Antibody substitutions at the regX3 interface

The target is the bacterial sensory transduction protein regX3.

Target sequence: MGPPRVLIVEDEPNIVLSLEFLMKKAGLETEVVRDGRAALARLDGEPADVVILDLMLPGVDGFEILRELRSRPGWSQTRVVVLTARGRQNERERGLELGADDYVTKPFSTRELLERVKALLAGGADG

Starting antibody Fv, each chain numbered sequentially: VH: QVQLVQSGAEVKKPGASVKVSCKAFGYTDDADIIHWVRQAPGQGLEWVGYIIGDGDKTNYAQKFQGRVTMTRDTSISTAYMELSRLRSDDTAVYYCARFDVFSPTKEIWGQGTMVTVSS VL: DIQMTQSPSSVSASVGDRVTIACRASESISNHLNWYQQRPGKAPQLLIYAASSLQSGVPSRFSGSGSGTDFTLTINSLQPEDFATYYCQQVSSDPWTFGGGTKLEIK

Structure prediction before any mutation:
């Protein structure tokens, strides 16, 4: 078994660099998609173990990406953490209703995000 | 509050090297990205490169490739930029700047380090 | 390298004026554009990221717009503290290049 794979759906370059560093330091493999249409197309490929999904992508509704991910049988075991802006309570509730496994508010704690990803990967063995 | 404090001004001869330090005070994270930007007297800003982690990832502008080395010691919260084979057109103020993963809308700059290269 | 062209290179304006500064990228950078303010003798300060998002603590008289290749920084109701040099920076691909700057002088 190779290292768990994290798909990062985020367009802000400094956030992408930080997330890639954080996840790789934790022993995870990373793949980055920077726009919503590329994210939708990526769902036709092999599923990731975890998706970190920024709801604030330009061009495509981040909830559409989540909905499409959850409609795909091959992605049924994939865990999803959504990134949302502070003060966006309706986005949190809607993300959880659409099947996100967790959420993190921007700005986010490096330790908190890593702990949540690790917890989802450990809990994934139960399902 | 995080603050970045840089080493003092340097006067160097052509052909020498300079190593500028950038020490962070306050909470820091090894996932933070440290950028280096320089500004020649009376000129605009020029990106030199970035470093993340203890040197796990560095990226340099093409014109500095082979002359610049960026390192970081996260145990003392200090980043370094070393520029070698100095020439007069390397005279500039060198800034470090930190992009904060925890608050991506907060960007903190050091005070700048003047490096003067003259014969 | 992506070239960033700012215009004008300098502008004089009065307190209360509306000022616009343009920035053009040599190829599409989506919205990956930052705007900085540099007051004389000081380090640059981030004003706007992602083309249009205001940095925390930046007055609402500043706004950014554009995507792709054409971007604008607007200052509504110019204040005395706004005299400075303004730079755009693309952060889409390495090297993360700056525009040449626009010096704003208050009459």
């Amino acid at each position: 078994m190779g290292p768990p794979r994290v798909l990062i759906v985020e367009d802000e370059p400094n956030i992408v660099l930080s997330l890639e560093f954080l996840m790789k330091k934790a022993g995870l493999e990373t793949e980055v998609v920077r726009d919503g249409r590329a994210a939708l197309a990526r769902l036709d490929g092999e599923p990731a173990d975890v998706v970190i999904l920024d709801l604030m992508l330009p061009g495509v509704d981040g909830f559409e990406i989540l909905r499409e991910l959850r409609s795909r049988p091959g992605w049924s075991q994939t865990r999803v953490v959504v990134l949302t802006a502070r003060g966006r309570q309706n986005e949190r509730e809607r993300g959880l209703e659409l099947g996100a496994d967790d959420y993190v508010t921007k700005p986010f704690s490096t330790r908190e995000l890593l702990e949540r990803v690790k917890a989802l990967l450990a809990g994934g063995a139960d399902g | 509050q995080v603050q970045l404090v840089q080493s003092g001004a340097e006067v160097k001869k052509p052909g020498a090297s300079v190593k500028v330090s950038c020490k962070a005070f306050g909470y820091t994270d090894d996932a933070d990205i440290i950028h280096w930007v320089r500004q020649a007297p009376g000129q605009g800003l020029e990106w030199v490169g970035y470093i993340i982690g203890d040197g796990d990832k560095t990226n340099y502008a093409q014109k500095f490739q082979g002359r610049v080395t960026m390192t970081r010691d996260t145990s003392i919260s200090t980043a370094y930029m070393e520029l070698s084979r100095l020439r007069s057109d390397d005279t500039a103020v060198y800034y470090c700047a930190r992009f904060d993963v925890f608050s991506p809308t907060k960007e903190i700059w050091g005070q700048g380090t003047m490096v003067t290269v003259s014969s | 390298d992506i070239q960033m062209t700012q215009s004008p290179s300098s502008v004089s304006a009065s307190v209360g004026d509306r000022v616009t500064i343009a920035c053009r990228a040599s190829e599409s950078i989506s919205n990956h554009l930052n705007w900085y303010q540099q007051r004389p003798g000081k380090a640059p300060q981030l004003l706007i990221y992602a083309a249009s998002s205001l940095q925390s603590g930046v007055p609402s008289r500043f706004s950014g717009s554009g995507s792709g290749t054409d971007f604008t920084l607007t200052i509504n109701s110019l204040q005395p503290e706004d005299f400075a040099t303004y730079y755009c920076q693309q952060v889409s691909s390495d090297p993360w290049t700056f525009g040449g700057g626009t010096k704003l002088e208050i009459k």

All structures here, and the effect of every substitution, are computed predictions rather than measurements.

1. What happens with heavy-chain A to K at position 31 plus light-chain H to L at position 32? Predicted affinity is lower. Heavy-chain A31 rests against target F21 with a backbone hydrogen bond to S18, while light-chain H32 bonds to the backbone of target D11 and touches P13. The mutant cannot be placed reliably, and neither substitution can be blamed alone.

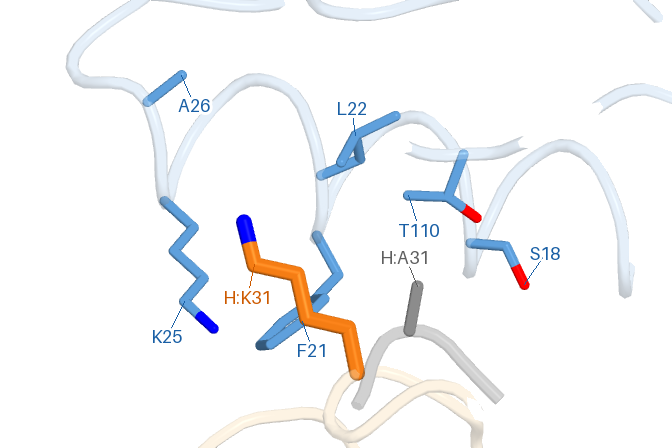
Heavy-chain A to K at position 31, overlaid on the earlier pose near target S18 and F21, with the old side chain gray, the new orange and target residues blue. These views use one predicted model apiece and draw its polar contacts as dashes; the description keeps to bonds found in a majority of the models.

2. Does heavy-chain F to Y at position 102 matter? It is expected to make little difference and is not kept. Both rings lie against target F108, S109 and T110, although the mutant loses a backbone hydrogen bond with F108.

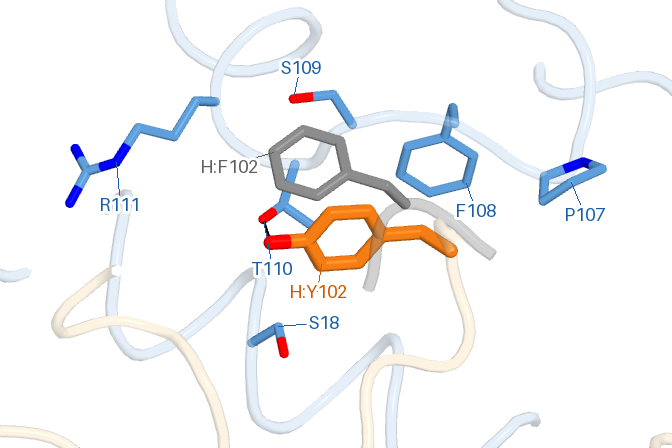
Heavy-chain F to Y at position 102, with target F108, S109 and T110.

3. How does heavy-chain I to T at position 52 fare? It is expected to hurt badly. Isoleucine leans on target F21, and the mutant has no dependable pose. Threonine is probably too small and polar to cover that aromatic ring.

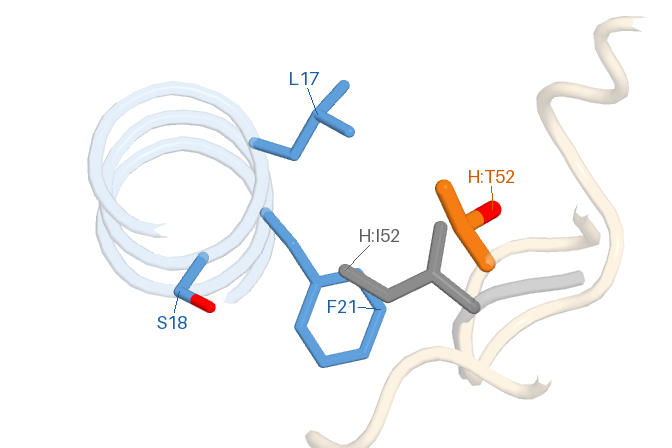
Heavy-chain I to T at position 52, with target L17 and F21.

4. What about light-chain N to K at position 31 with light-chain V to T at position 91? Predicted affinity hardly moves, so the start remains the best design so far. Asparagine grazes target D11, but lysine finds no lasting partner despite its positive charge. Threonine keeps only a trace of valine's contact with target P13.

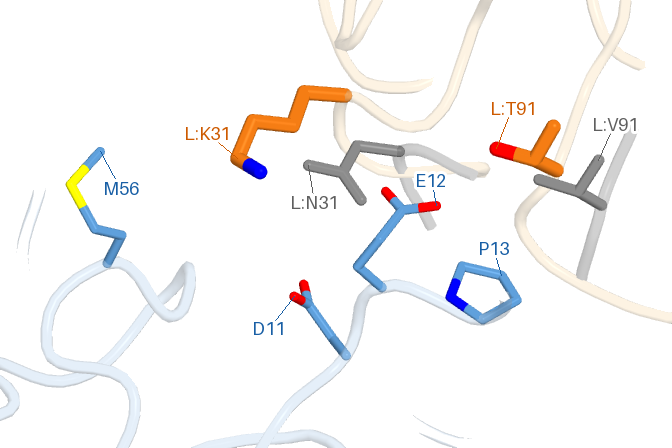
Light-chain N to K at position 31 and V to T at position 91, with target D11 and P13.

5. What follows from heavy-chain F to L at position 99 with light-chain N to R at position 31? The pair is expected to help, and both are carried forward. Leucine meets target N14 as phenylalanine does, while arginine has no stable contact. Light-chain H32 gains contact with target E12, but other interactions go, including the hydrogen bond from heavy-chain H35 to target N14. These contacts neither explain the gain nor single out one substitution.

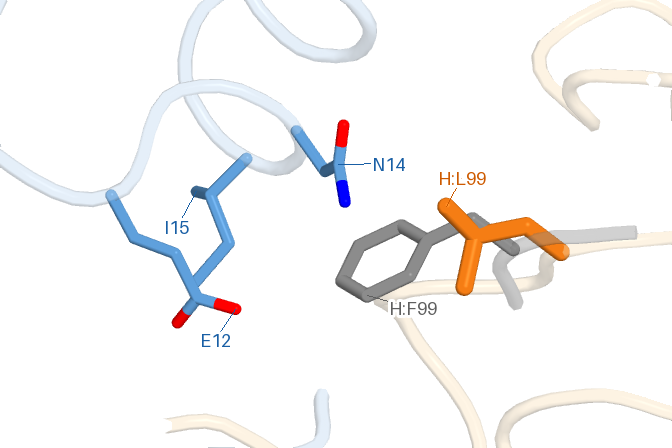
Heavy-chain F to L at position 99, with target E12, N14 and I15.

6. What does heavy-chain G to R at position 53 do? Predicted affinity is far lower. Glycine just reaches target F21, and the mutant cannot be positioned with confidence. A long, charged side chain may not fit beside that ring.

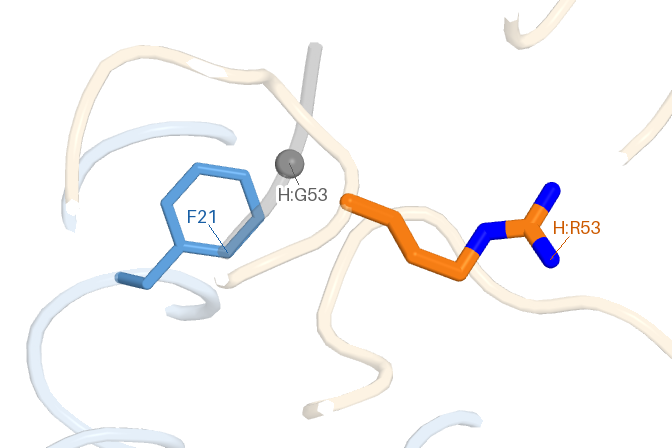
Heavy-chain G to R at position 53, beside target F21.

7. How about heavy-chain A to M at position 31? This is expected to hurt. Methionine keeps target F21 and reaches L22, but the backbone hydrogen bond to S18 disappears, as does the contact of heavy-chain K57 with target L17. Alanine's small size may let the loop sit closer.

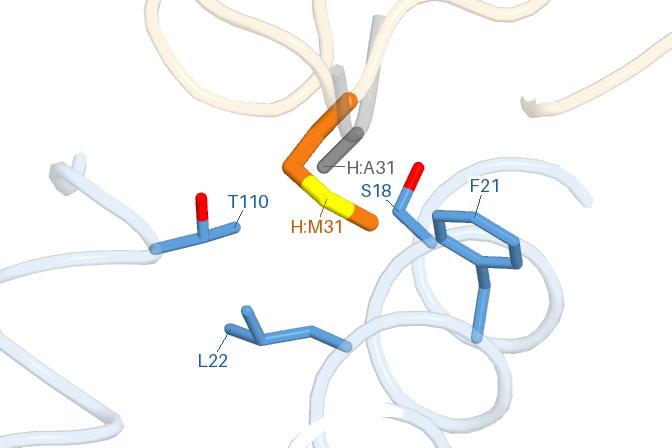
Heavy-chain A to M at position 31, with target S18, F21 and L22.

8. What comes of light-chain S to I at position 92 with light-chain W to Y at position 96? Predicted affinity is about level, and neither is kept. Isoleucine, like serine, only skims target P13. Tyrosine replaces tryptophan's contact with target N14 with faint touches on P13 and N14, suggesting that the larger ring is dispensable.

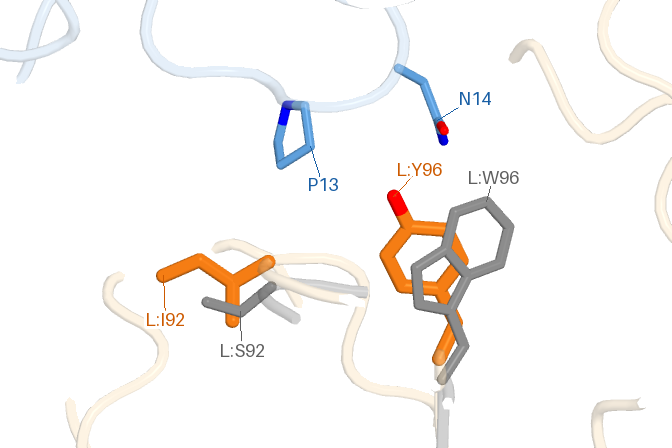
Light-chain S to I at position 92 and W to Y at position 96, with target P13 and N14.

9. And heavy-chain D to L at position 29 with light-chain Y to F at position 49? Together they are expected to hurt greatly. The aspartate hydrogen-bonds to target T110, whereas the framework tyrosine merely brushes target E12. Leucine's side chain cannot make that bond, a plausible cause, but the mutant has no reliable pose and the effects cannot be separated.

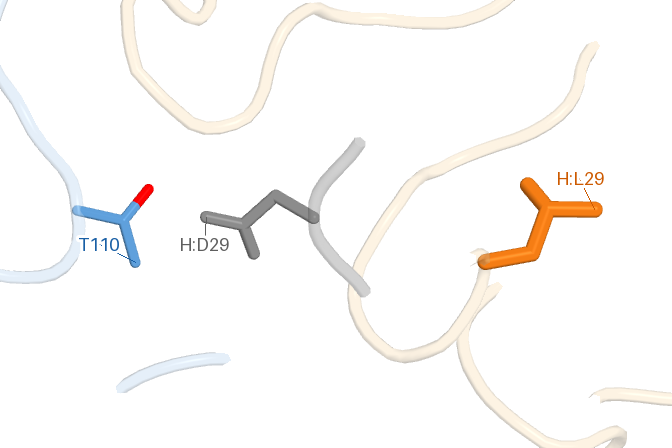
Heavy-chain D to L at position 29, overlaid on the earlier pose beside target T110.

10. What if heavy-chain D to F at position 29 accompanies heavy-chain S to Y at position 103? Predicted affinity is much lower, and the placement is uncertain. Phenylalanine cannot reproduce aspartate's hydrogen bond to target T110, and tyrosine adds bulk where serine lightly meets target P107 and F108. Either could be responsible.

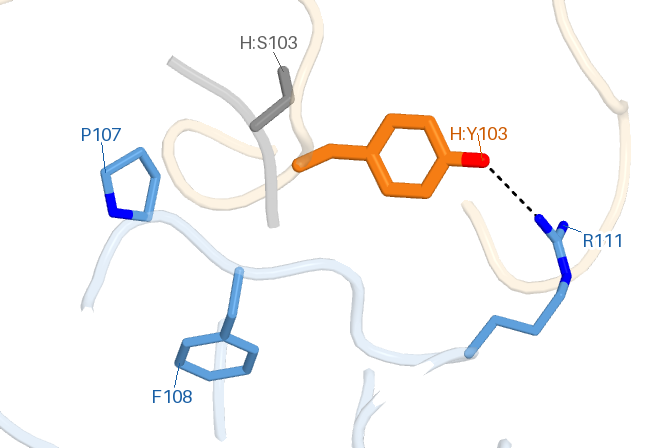
Heavy-chain S to Y at position 103, with target P107, F108 and R111.

11. Does heavy-chain S to T at position 103 change anything? It is expected to be roughly neutral, so serine stays. Both small hydroxyl side chains sit at the fringe of target P107 and F108, where an extra methyl group seems tolerated.

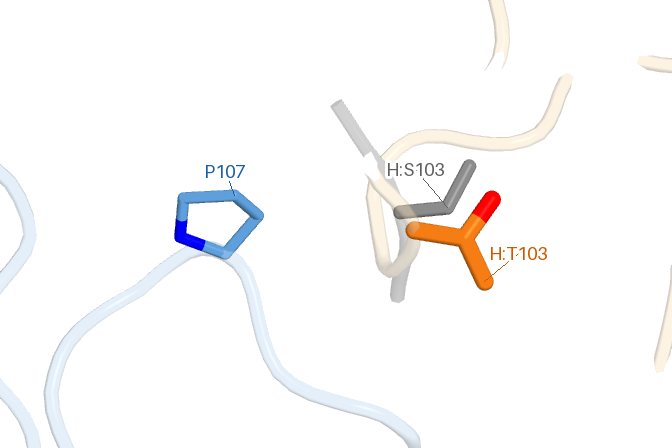
Heavy-chain S to T at position 103, beside target P107.

12. What is the effect of light-chain W to T at position 96? Predicted affinity is higher, making this mutant the best design so far. Tryptophan's contact with target N14 goes, and threonine makes no lasting replacement. Heavy-chain I52 gains target L17, while light-chain H32 loses its hydrogen bond to target D11. Both shifts also occur in the neutral mutant 8, so the contacts leave the gain unexplained.

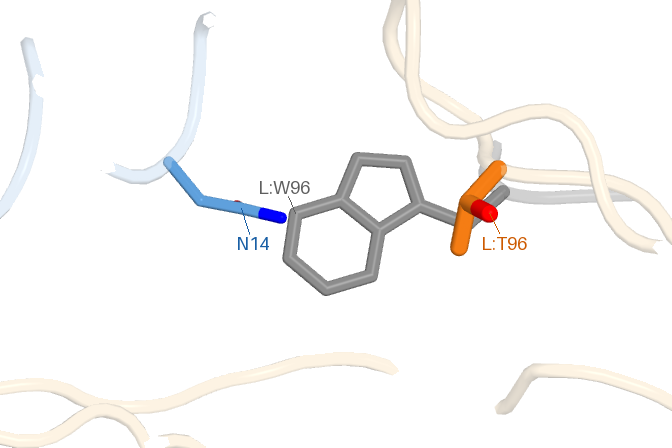
Light-chain W to T at position 96, near target N14.

13. How does heavy-chain I to Y at position 33 fare with heavy-chain I to V at position 52? The combination is expected to hurt severely. Heavy-chain I33 covers target N14 and L17, and heavy-chain I52 covers target L17 and F21. No trustworthy pose emerges for the mutant. Tyrosine may crowd this patch, valine may underfill it, or both.

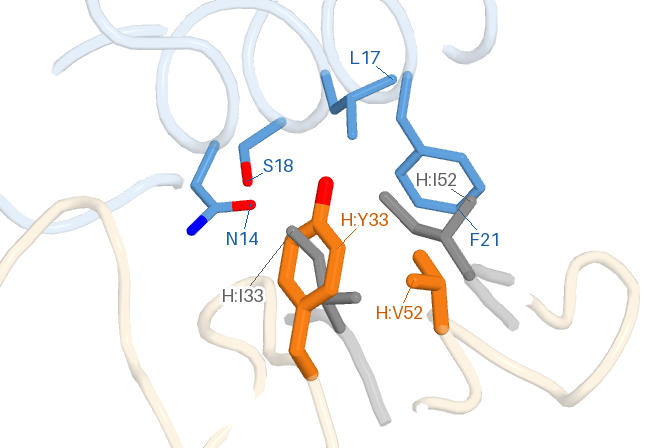
Heavy-chain I to Y at position 33 and I to V at position 52, with target N14, L17 and F21.

14. What about heavy-chain I to M at position 52? The mutant has lower predicted affinity. Methionine still touches target L17 and F21, but heavy-chain D30 and A31 lose contact with that ring. Isoleucine's branched shape seems to matter along with its hydrophobicity.

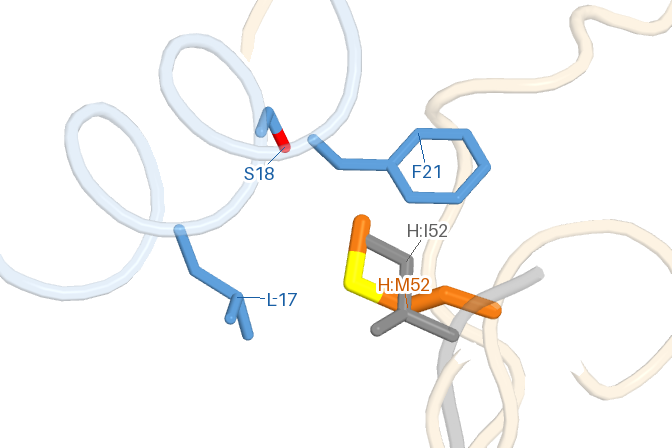
Heavy-chain I to M at position 52, with target L17, S18 and F21.

15. What happens with heavy-chain T to Y at position 105? It is expected to help greatly and is carried forward. Threonine has no consistent target contact, whereas tyrosine lies against target E12 and I15 and hydrogen-bonds to E12 and N14. A hydroxyl-tipped ring probably suits this mixed polar and hydrophobic patch. Light-chain R31, inherited from mutant 5, now forms a salt bridge with target D11 and a hydrogen bond to the backbone of target M56.

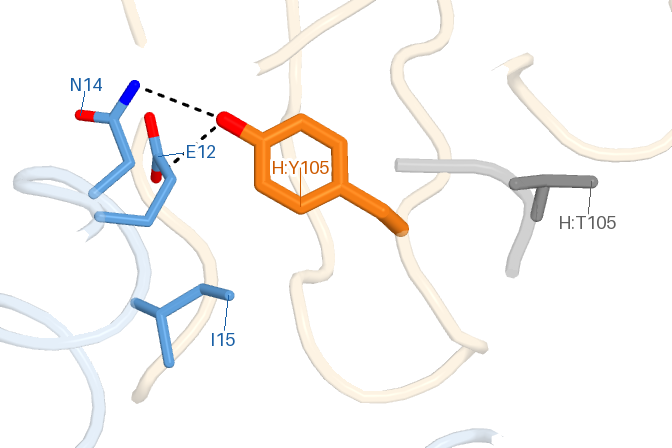
Heavy-chain T to Y at position 105, with the old binder overlaid on the new pose near target E12, N14 and I15.

16. What does heavy-chain V to Y at position 101 do? Predicted affinity is far lower, so valine stays. Both touch target N14 and I15, but tyrosine loses the backbone hydrogen bond to target K106. The pose shifts, separating heavy-chain A31 from target F21 and heavy-chain L99 from target N14. The ring is probably too large here.

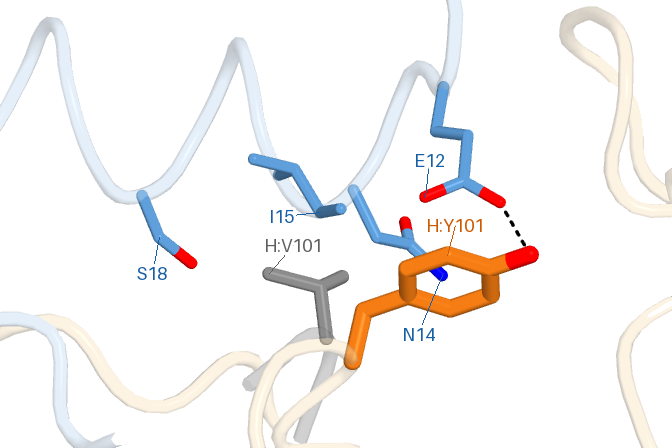
Heavy-chain V to Y at position 101, with target E12, N14, I15 and S18.

The best design overall is mutant 15, which carries heavy-chain L99 and Y105 and light-chain R31 and T96. Its predicted affinity is far higher than the start's, and its interface is modelled with confidence.

Final sequence: VH: QVQLVQSGAEVKKPGASVKVSCKAFGYTDDADIIHWVRQAPGQGLEWVGYIIGDGDKTNYAQKFQGRVTMTRDTSISTAYMELSRLRSDDTAVYYCARLDVFSPYKEIWGQGTMVTVSS VL: DIQMTQSPSSVSASVGDRVTIACRASESISRHLNWYQQRPGKAPQLLIYAASSLQSGVPSRFSGSGSGTDFTLTINSLQPEDFATYYCQQVSSDPTTFGGGTKLEIK

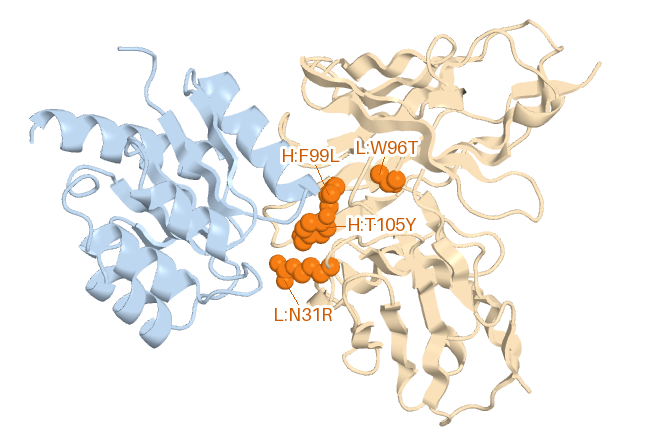
The final complex, with the target pale blue, the binder pale orange and side chains that differ from the start as orange spheres.

What does regX3 want from a binder? Around target L17 and F21, the predictions favor branched, hydrophobic heavy-chain I33 and I52, flanked by small heavy-chain A31 and G53. Around target E12, N14 and I15, they favor the reach and hydrogen bonding of heavy-chain Y105 beside aliphatic heavy-chain L99 and V101. Heavy-chain F102 lays an aromatic ring against target S18, L19, F108 and T110.

The favored design also has polar partners: heavy-chain D29 for target T110, heavy-chain D30 for target K25 and light-chain R31 for target D11. At light-chain position 96, small threonine is preferred to tryptophan. The predictions disfavor bulk at heavy-chain positions 31, 53 and 101, and a polar or unbranched replacement for heavy-chain I52. Hydrophobic replacements for heavy-chain D29 also look risky, though that evidence comes only from paired substitutions.